# Mutations at a nanobody's interface with cytidine deaminase

The target is cytidine deaminase from Halobacteriales: MDVQPPPSDAELLTDPGQRLVEHAREATETAFDPEHFDGAHMVGAAVRTTDGDVFTGVSQPAGVGRASVCAEPSALSAARIAGADGFAASAAVRHPLPDEDREFEVVSACGVCRELLCDYDESCAVIFPTTDGPRKAPVESLLPTRHW

The starting binder is a nanobody, numbered sequentially from its first residue: DVQLVESGGGLVNPGGSLRLSCAASGRTLSTFTVGWFRQAPGKEREFVVAIDILGNTLDAVSLEGRFTISRDNAKNTVYLQINSLRPEDTAVYYCASFEVSGGYLSPRPEKYDYWGQGTLVTVSS

Backbone model:
């Protein structure tokens, strides 16, 4: 499912990055409801600020699909309410569906979430999957030709 | 306002274990992030571990996972389990909290509004 090679500045995770993935997974587990929309795709996100605070958020699956909301915006909103002015890293983890025999999965931020994160801190490291395991890169590296 | 009282400190041998308690009164801890900090003689206060209202935890990486926090909202109490105790763990341990509306973990002592009096842990050398 890799649609492009990773950016040339992608790096392996260090311990803080691995911990952030775990925070996202814990948020995903907290919010997962197998009875709600047959366990509709639940994604949890975690954002670490430059001051070291960690905020979590979860996706909002909805009966009308375009009303669904990604996880990263809620974590970002909570951080902004708390007065954060810089964002060091973001991670997202998907809960397996009830009928999947799969592990929790690190997922890439969607294009909307990449735009949002970049608007607030273009150097925020976004964690994403690769064939050799999760890596990170500044969010601007995941928005090629962005000049708006 | 919430009041926090730590207990469980004492003298322990190296390699031993200790469980500290932080009992709250005045308000339930169910809407609070709770953290443990410690201060060794002559040193600055150091973050140990925190737990948010979702049960997610943040710990200081340098402590190598020897410190585990848990929460019992029914008893309005938070616990710190300390394993494989070392002489450098000798410190006064403080419980602290701040109110949140969602998942919010902080290692920064200035975020914590309410503090206990501390309980002394001494690990013999």
């Amino acid at each position: 499912m890799d649609v492009q090679p990773p950016p040339s500045d992608a790096e392996l995770l260090t311990d803080p990055g691995q911990r952030l993935v775990e925070h996202a997974r814990e948020a995903t587990e907290t919010a997962f409801d197998p009875e709600h929309f047959d366990g509709a795709h639940m994604v949890g996100a975690a954002v670490r600020t430059t001051d070291g605070d960690v905020f979590t958020g979860v996706s909002q699956p909805a009966g009308v699909g375009r009303a669904s909301v990604c996880a990263e915006p809620s974590a970002l909103s909570a951080a902004r309410i708390a007065g954060a002015d810089g964002f060091a890293a973001s991670a997202a983890v998907r809960h397996p569906l009830p009928d999947e025999d799969r592990e929790f999965e690190v997922v890439s931020a969607c294009g909307v979430c990449r735009e949002l994160l970049c608007d607030y801190d273009e150097s925020c490291a976004v964690i994403f999957p690769t064939t050799d395991g999760p890596r990170k890169a500044p969010v601007e590296s995941l928005l090629p030709t962005r000049h708006w | 306002d919430v009041q926090l009282v730590e207990s469980g400190g004492g003298l322990v041998n190296p390699g031993g274990s200790l469980r500290l308690s932080c009992a709250a009164s005045g308000r339930t801890l169910s809407t609070f992030t709770v953290g443990w900090f410690r201060q060794a003689p002559g040193k600055e206060r150091e973050f140990v571990v925190a737990i948010d209202i979702l049960g997610n935890t943040l710990d200081a990486v340098s402590l190598e996972g020897r410190f585990t926090i848990s929460r019992d909202n029914a008893k309005n109490t938070v616990y710190l389990q300390i394993n494989s105790l070392r002489p450098e763990d000798t410190a006064v341990y403080y419980c602290a909290s701040f109110e949140v509306s969602g998942g919010y973990l902080s290692p920064r002592p200035e975020k914590y509004d309410y503090w206990g009096q501390g309980t002394l842990v001494t690990v013999s050398s």

Structures and binding outcomes alike are computed from modeled complexes of target and binder, not measured.

## p.Asn56Gly

Asn56 sits in the binder's CDR2, where its side chain packs against Glu26 on a helix of the target. What happens when p.Asn56Gly removes that side chain altogether?

The variant is predicted to bind better than the starting design, so Gly56 is carried forward in the new incumbent. Only light contact with the target's His23 and Glu26 remains, so the contacts alone don't explain the gain. Perhaps the asparagine side chain took up space here without earning it.

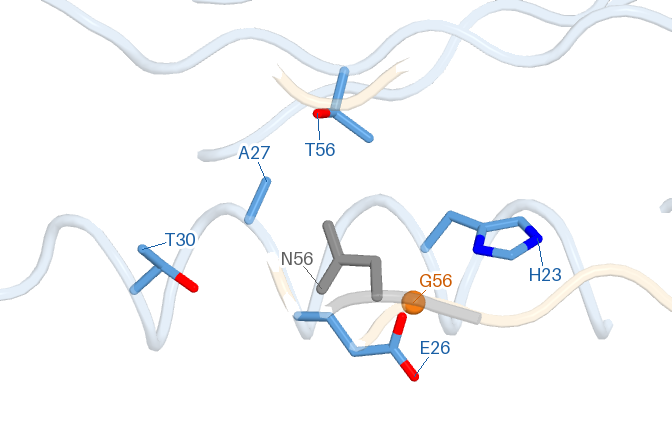
Close-up of p.Asn56Gly, with the old side chain in gray, the new residue in orange and the target's His23, Glu26, Ala27, Thr30 and Thr56 in blue. Dashes in these pictures mark polar contacts in a single prediction; a bond that most other predictions lack is treated as absent in the text.

## p.Gly103Ser

Gly103, in the binder's CDR3, pairs backbone to backbone with Thr56 on a strand of the target. Does p.Gly103Ser, which adds a small polar side chain, help or hurt?

The predicted effect is negative, and the incumbent keeps its glycine. In the model the hydrogen bond to Thr56 is gone, and Ser103 makes only light contact with the target's Val54, Phe55 and Thr56. A likely reason is that even a small side chain disturbs the close backbone pairing.

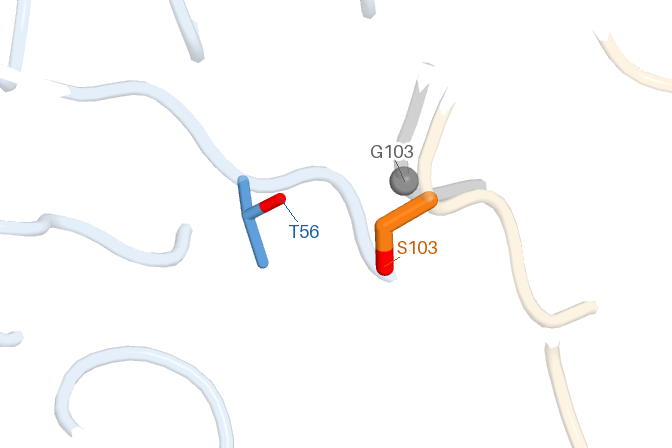
Close-up of p.Gly103Ser beside the target's Thr56.

## p.Tyr104Ile

Next door in CDR3, Tyr104 hydrogen-bonds to the target's Asp53 and packs against Asp53, Phe55 and Ala82. Can p.Tyr104Ile, hydrophobic but neither aromatic nor polar, fill the same place?

A large predicted loss follows, and Tyr104 stays. The model no longer settles on a reliable way for the two proteins to dock, so there are no new contacts to interpret. Isoleucine has neither the ring nor the hydroxyl group, and the loss of one or both probably matters.

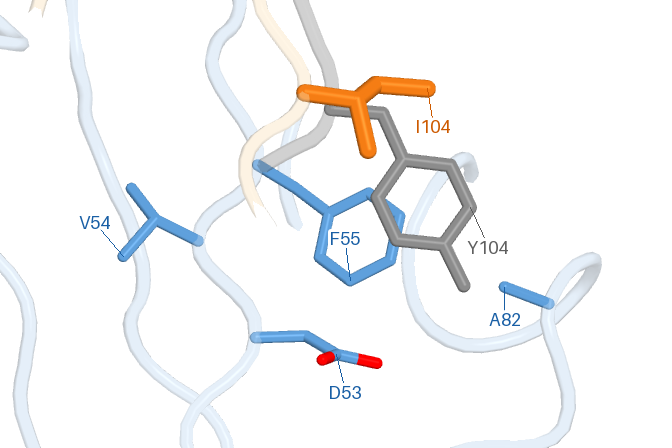
Close-up of p.Tyr104Ile near the target's Asp53, Val54, Phe55 and Ala82.

## p.Ser106Arg

Ser106, also in CDR3, hydrogen-bonds to the target's Asp53. With an acidic partner so close, what does the long, positively charged side chain of p.Ser106Arg do?

It is predicted to destabilize the complex severely, and the incumbent is unchanged. No dependable docked arrangement emerges. Opposite charges attract, but arginine is far bulkier than serine, and size may be what counts here.

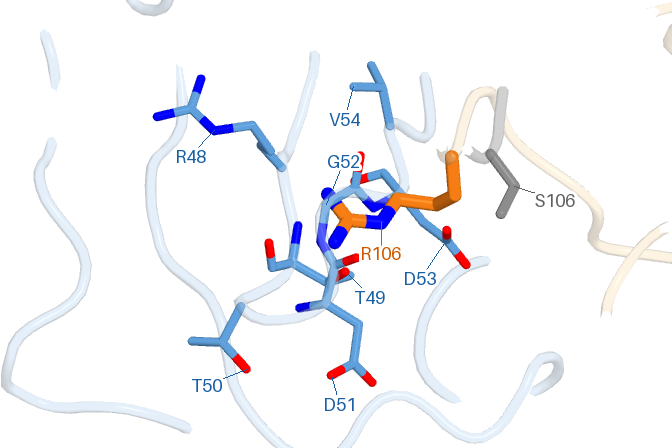
Close-up of p.Ser106Arg, laid onto the earlier design's pose, with the target's Arg48 to Val54 drawn.

## p.Ser106Asn

The same serine, with the same hydrogen bond to Asp53, can be replaced by something polar but uncharged. How does p.Ser106Asn compare?

This variant, too, is expected to be a much weaker binder than the incumbent, which keeps Ser106. Again the modeled complex has no trustworthy pose. Asparagine carries no charge, so charge cannot be the common problem; both replacements are, however, larger than serine.

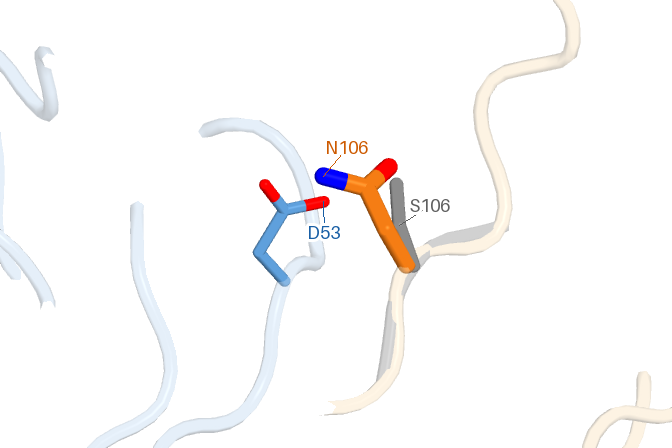
Close-up of p.Ser106Asn, laid onto the earlier design's pose, beside the target's Asp53.

## p.Pro107Phe

Pro107 in CDR3 packs against Gly52 of the target. Would a large aromatic ring, introduced by p.Pro107Phe, cover more of the surface there?

The predicted effect is strongly negative, and proline remains in the incumbent. The model finds no confident placement for the binder, so the cause can't be read from contacts. Phenylalanine is bulkier and lacks proline's rigid backbone, and either difference could be to blame.

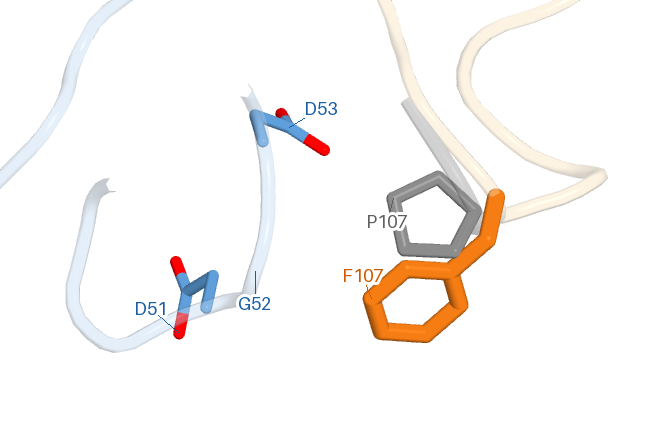
Close-up of p.Pro107Phe near the target's Asp51, Gly52 and Asp53.

## p.Gly56Ala

Back in CDR2, the incumbent's Gly56 lightly touches the target's His23 and Glu26. What does p.Gly56Ala, the smallest side chain that can be added, change?

It is predicted to bind worse, so Gly56 stays. Ala56 has the same light contacts, but its neighbor Thr57 loses the backbone hydrogen bond it made to His23. The added methyl group may be enough to shift the loop.

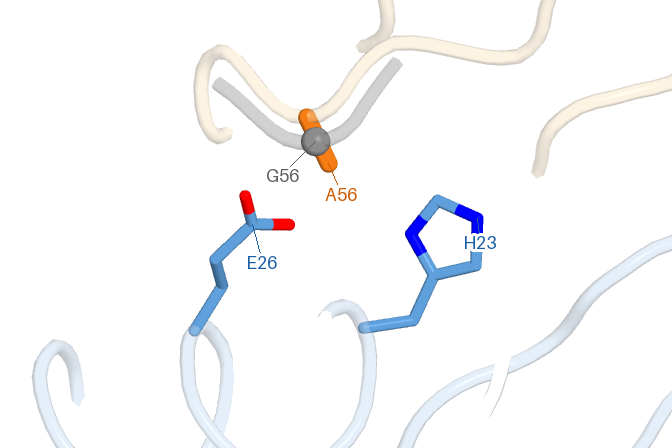
Close-up of p.Gly56Ala near the target's His23 and Glu26.

## p.Ser106Lys

Ser106 and its hydrogen bond to Asp53 come up once more. Does p.Ser106Lys, with a long, flexible, positively charged side chain, fare differently from arginine and asparagine?

It doesn't: a large predicted loss leaves the incumbent as it was. Once more the model offers no dependable pose. Arginine, asparagine and lysine differ in charge and length but all exceed serine in size, which suggests there is little spare room at this position.

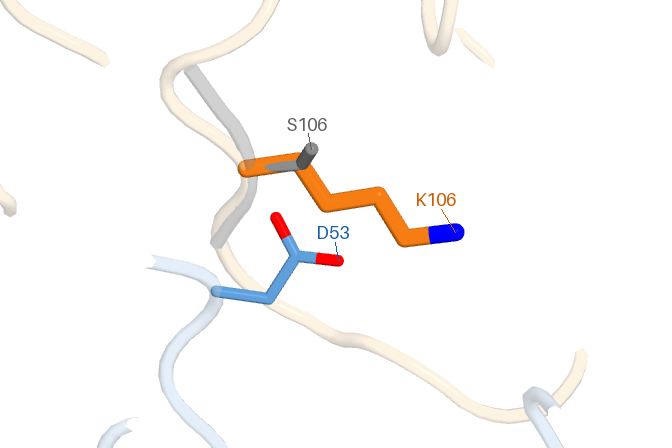
Close-up of p.Ser106Lys beside the target's Asp53.

## p.Asp59Gln

Asp59, in CDR2, forms a salt bridge with Arg19 on a helix of the target. What if p.Asp59Gln keeps a polar side chain but takes away the negative charge?

The variant is expected to be a weaker binder, and Asp59 is kept. Gln59 only grazes Arg19. Elsewhere Leu105 picks up packing on the target's Val54, but that doesn't make up the difference. The simplest reading is that a neutral side chain can't replace the attraction between opposite charges.

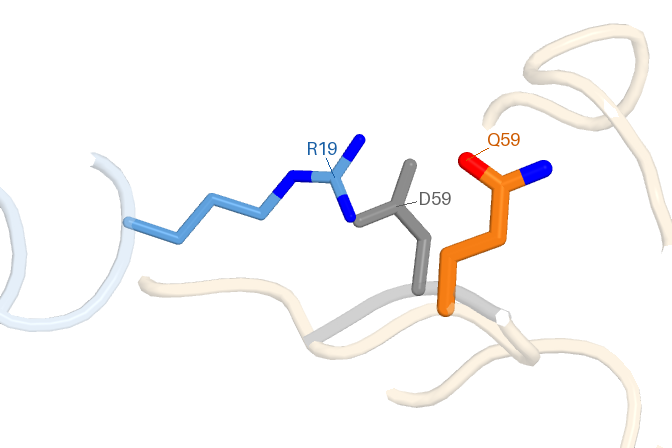
Close-up of p.Asp59Gln beside the target's Arg19.

## p.Leu105Val

In CDR3 of the incumbent, Leu105 pairs backbone to backbone with Val54 on the target's strand. Does it matter if p.Leu105Val swaps one hydrophobic side chain for a shorter, branched one?

The mutation brings a predicted gain, and Val105 joins Gly56 in the new incumbent. The backbone pairing survives, and the side chain now packs on Val54 as well. In CDR2, Leu54 gains packing on Ala27, and the backbone of Gly56 gains a hydrogen bond to Glu26. Both residues at 105 are hydrophobic, so the more compact shape of valine is the likelier advantage.

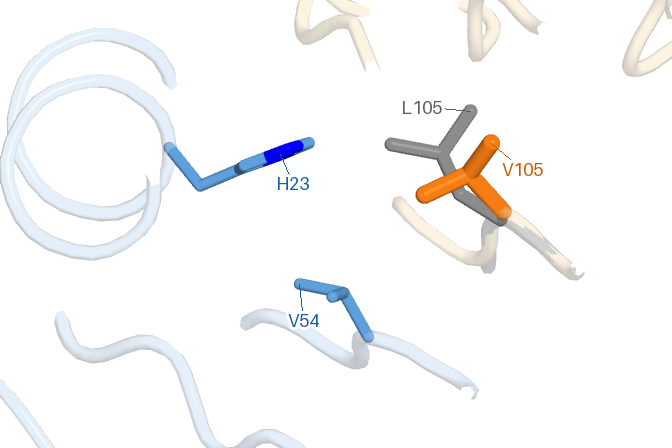
Close-up of p.Leu105Val near the target's His23 and Val54.

## p.Leu54Phe

Leu54 in CDR2 packs against Ala27 and Thr30 on the target's helix. Does the larger, flat ring of p.Leu54Phe suit that patch?

The predicted effect is negative, and the incumbent retains leucine. Phe54 still packs on Thr30 but loses Ala27. Perhaps the stiff ring fits this small patch less closely than leucine's flexible chain.

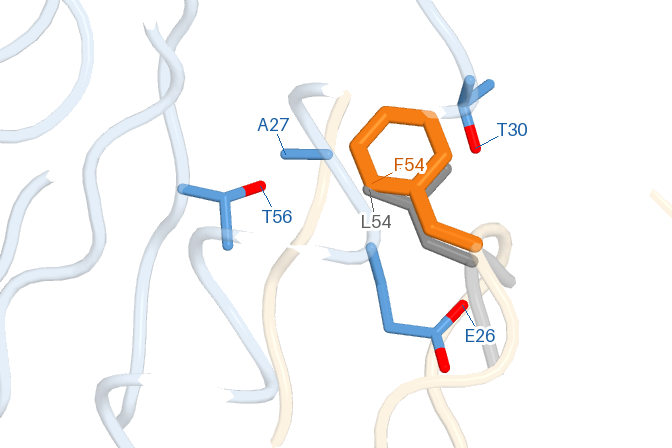
Close-up of p.Leu54Phe near the target's Glu26, Ala27, Thr30 and Thr56.

## p.Gly56Leu

Gly56 now makes a backbone hydrogen bond to the target's Glu26. Can a sizeable hydrophobic side chain, added by p.Gly56Leu, improve on that?

This variant is predicted to bind worse, so glycine stays. Leu56 does pack on Glu26 and Thr56, but the hydrogen bond disappears and Leu54 loses its packing on Ala27. More contact at one residue is not a net benefit here, probably because a side chain at this spot disturbs the contacts around it.

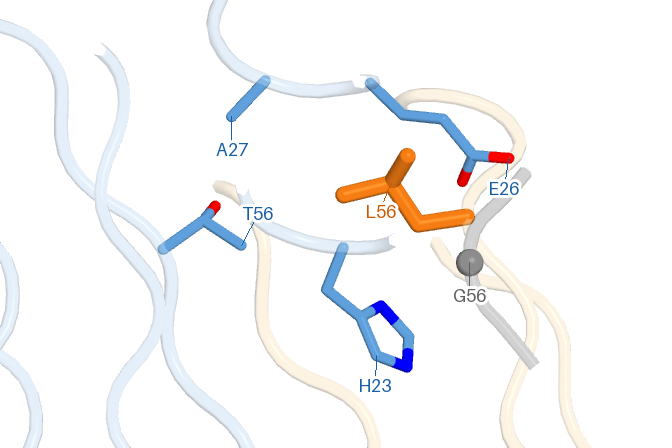
Close-up of p.Gly56Leu near the target's His23, Glu26, Ala27 and Thr56.

## p.Gly55Leu

One position earlier in CDR2, Gly55 makes only slight contact with the target's Glu26. Is there something to gain from p.Gly55Leu?

It is predicted to destabilize the complex, and by a wide margin, so Gly55 is retained. The model loses its confident pose, leaving no contacts to compare. A hydrophobic side chain facing a charged glutamate is a poor chemical match, which may contribute.

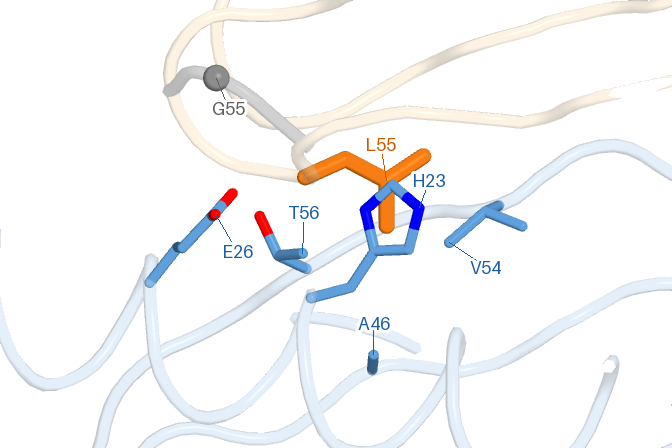
Close-up of p.Gly55Leu, laid onto the earlier design's pose, near the target's His23, Glu26, Ala46, Val54 and Thr56.

## p.Gly55Arg

The same glycine, with the same slight contact to Glu26, can instead take a positive charge. Does p.Gly55Arg draw in the acidic residue?

The predicted effect is neutral: the variant performs about as well as the incumbent, which is kept. Arg55 touches Glu26 only lightly, and no salt bridge appears. Since arginine is larger than leucine yet tolerated, size alone does not explain the leucine result; polarity is the likelier difference.

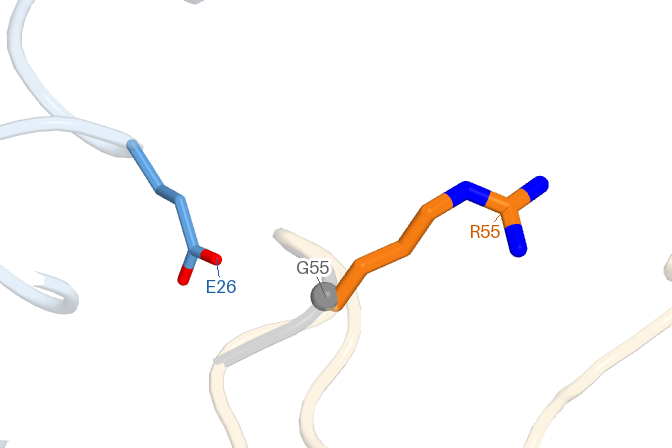
Close-up of p.Gly55Arg beside the target's Glu26.

## p.Tyr104Trp

Tyr104 still hydrogen-bonds to Asp53 and packs on the target's Asp53, Phe55 and Ala82. What does p.Tyr104Trp, a larger aromatic that also has a polar group, do in its place?

The variant is predicted to stabilize the complex further, and Trp104 is carried forward. It keeps the hydrogen bond and packs on the same three residues, so the list of contacts doesn't account for the gain. The larger aromatic surface is a plausible reason.

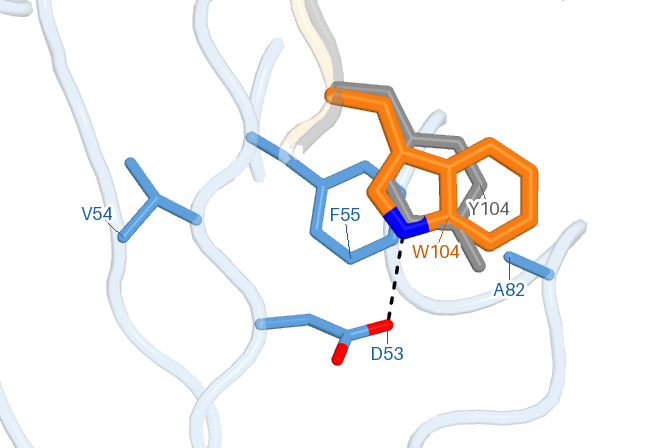
Close-up of p.Tyr104Trp near the target's Asp53, Val54, Phe55 and Ala82.

## The design that results

The overall best design combines p.Asn56Gly, p.Leu105Val and p.Tyr104Trp, and is predicted to bind far better than the starting nanobody: DVQLVESGGGLVNPGGSLRLSCAASGRTLSTFTVGWFRQAPGKEREFVVAIDILGGTLDAVSLEGRFTISRDNAKNTVYLQINSLRPEDTAVYYCASFEVSGGWVSPRPEKYDYWGQGTLVTVSS

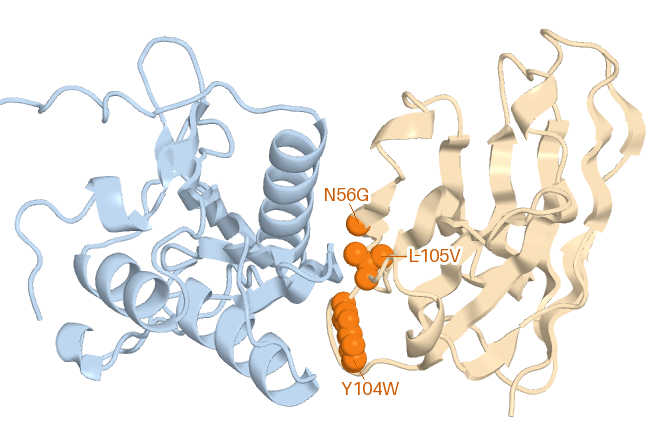
The whole final complex, with the target in pale blue, the binder in pale orange and the side chains that differ from the start as orange spheres.

## What this target wants from a binder

The predictions favor a CDR3 that runs along the target's strand from Gly52 to Thr56. At 104 they favor a large aromatic side chain that can also hydrogen-bond to Asp53: tryptophan does better than tyrosine, and isoleucine fails badly. At 105 a compact hydrophobic residue suits Val54, with valine ahead of leucine. Position 106 favors small, polar serine over all three larger replacements, charged or not. Glycine at 103 and proline at 107 are also favored, though each was compared with only one alternative. Arg108, which forms salt bridges with Asp51 and Asp53, looks well matched by charge but was never varied.

CDR2 meets the helix residues from Arg19 to Thr30. Here the predictions favor a negative charge at 59 to face Arg19, leucine rather than phenylalanine at 54, and no side chain at 56, where asparagine, alanine and leucine all do worse than glycine. Position 55 tolerates arginine without benefit but not leucine.

What to avoid, then, is bulk at 106, side chains at 56, and the loss of charge at 59 or of the aromatic ring at 104. Extra contact is no guarantee of a better prediction: p.Gly56Leu adds packing and still loses, while p.Asn56Gly gives packing up and gains.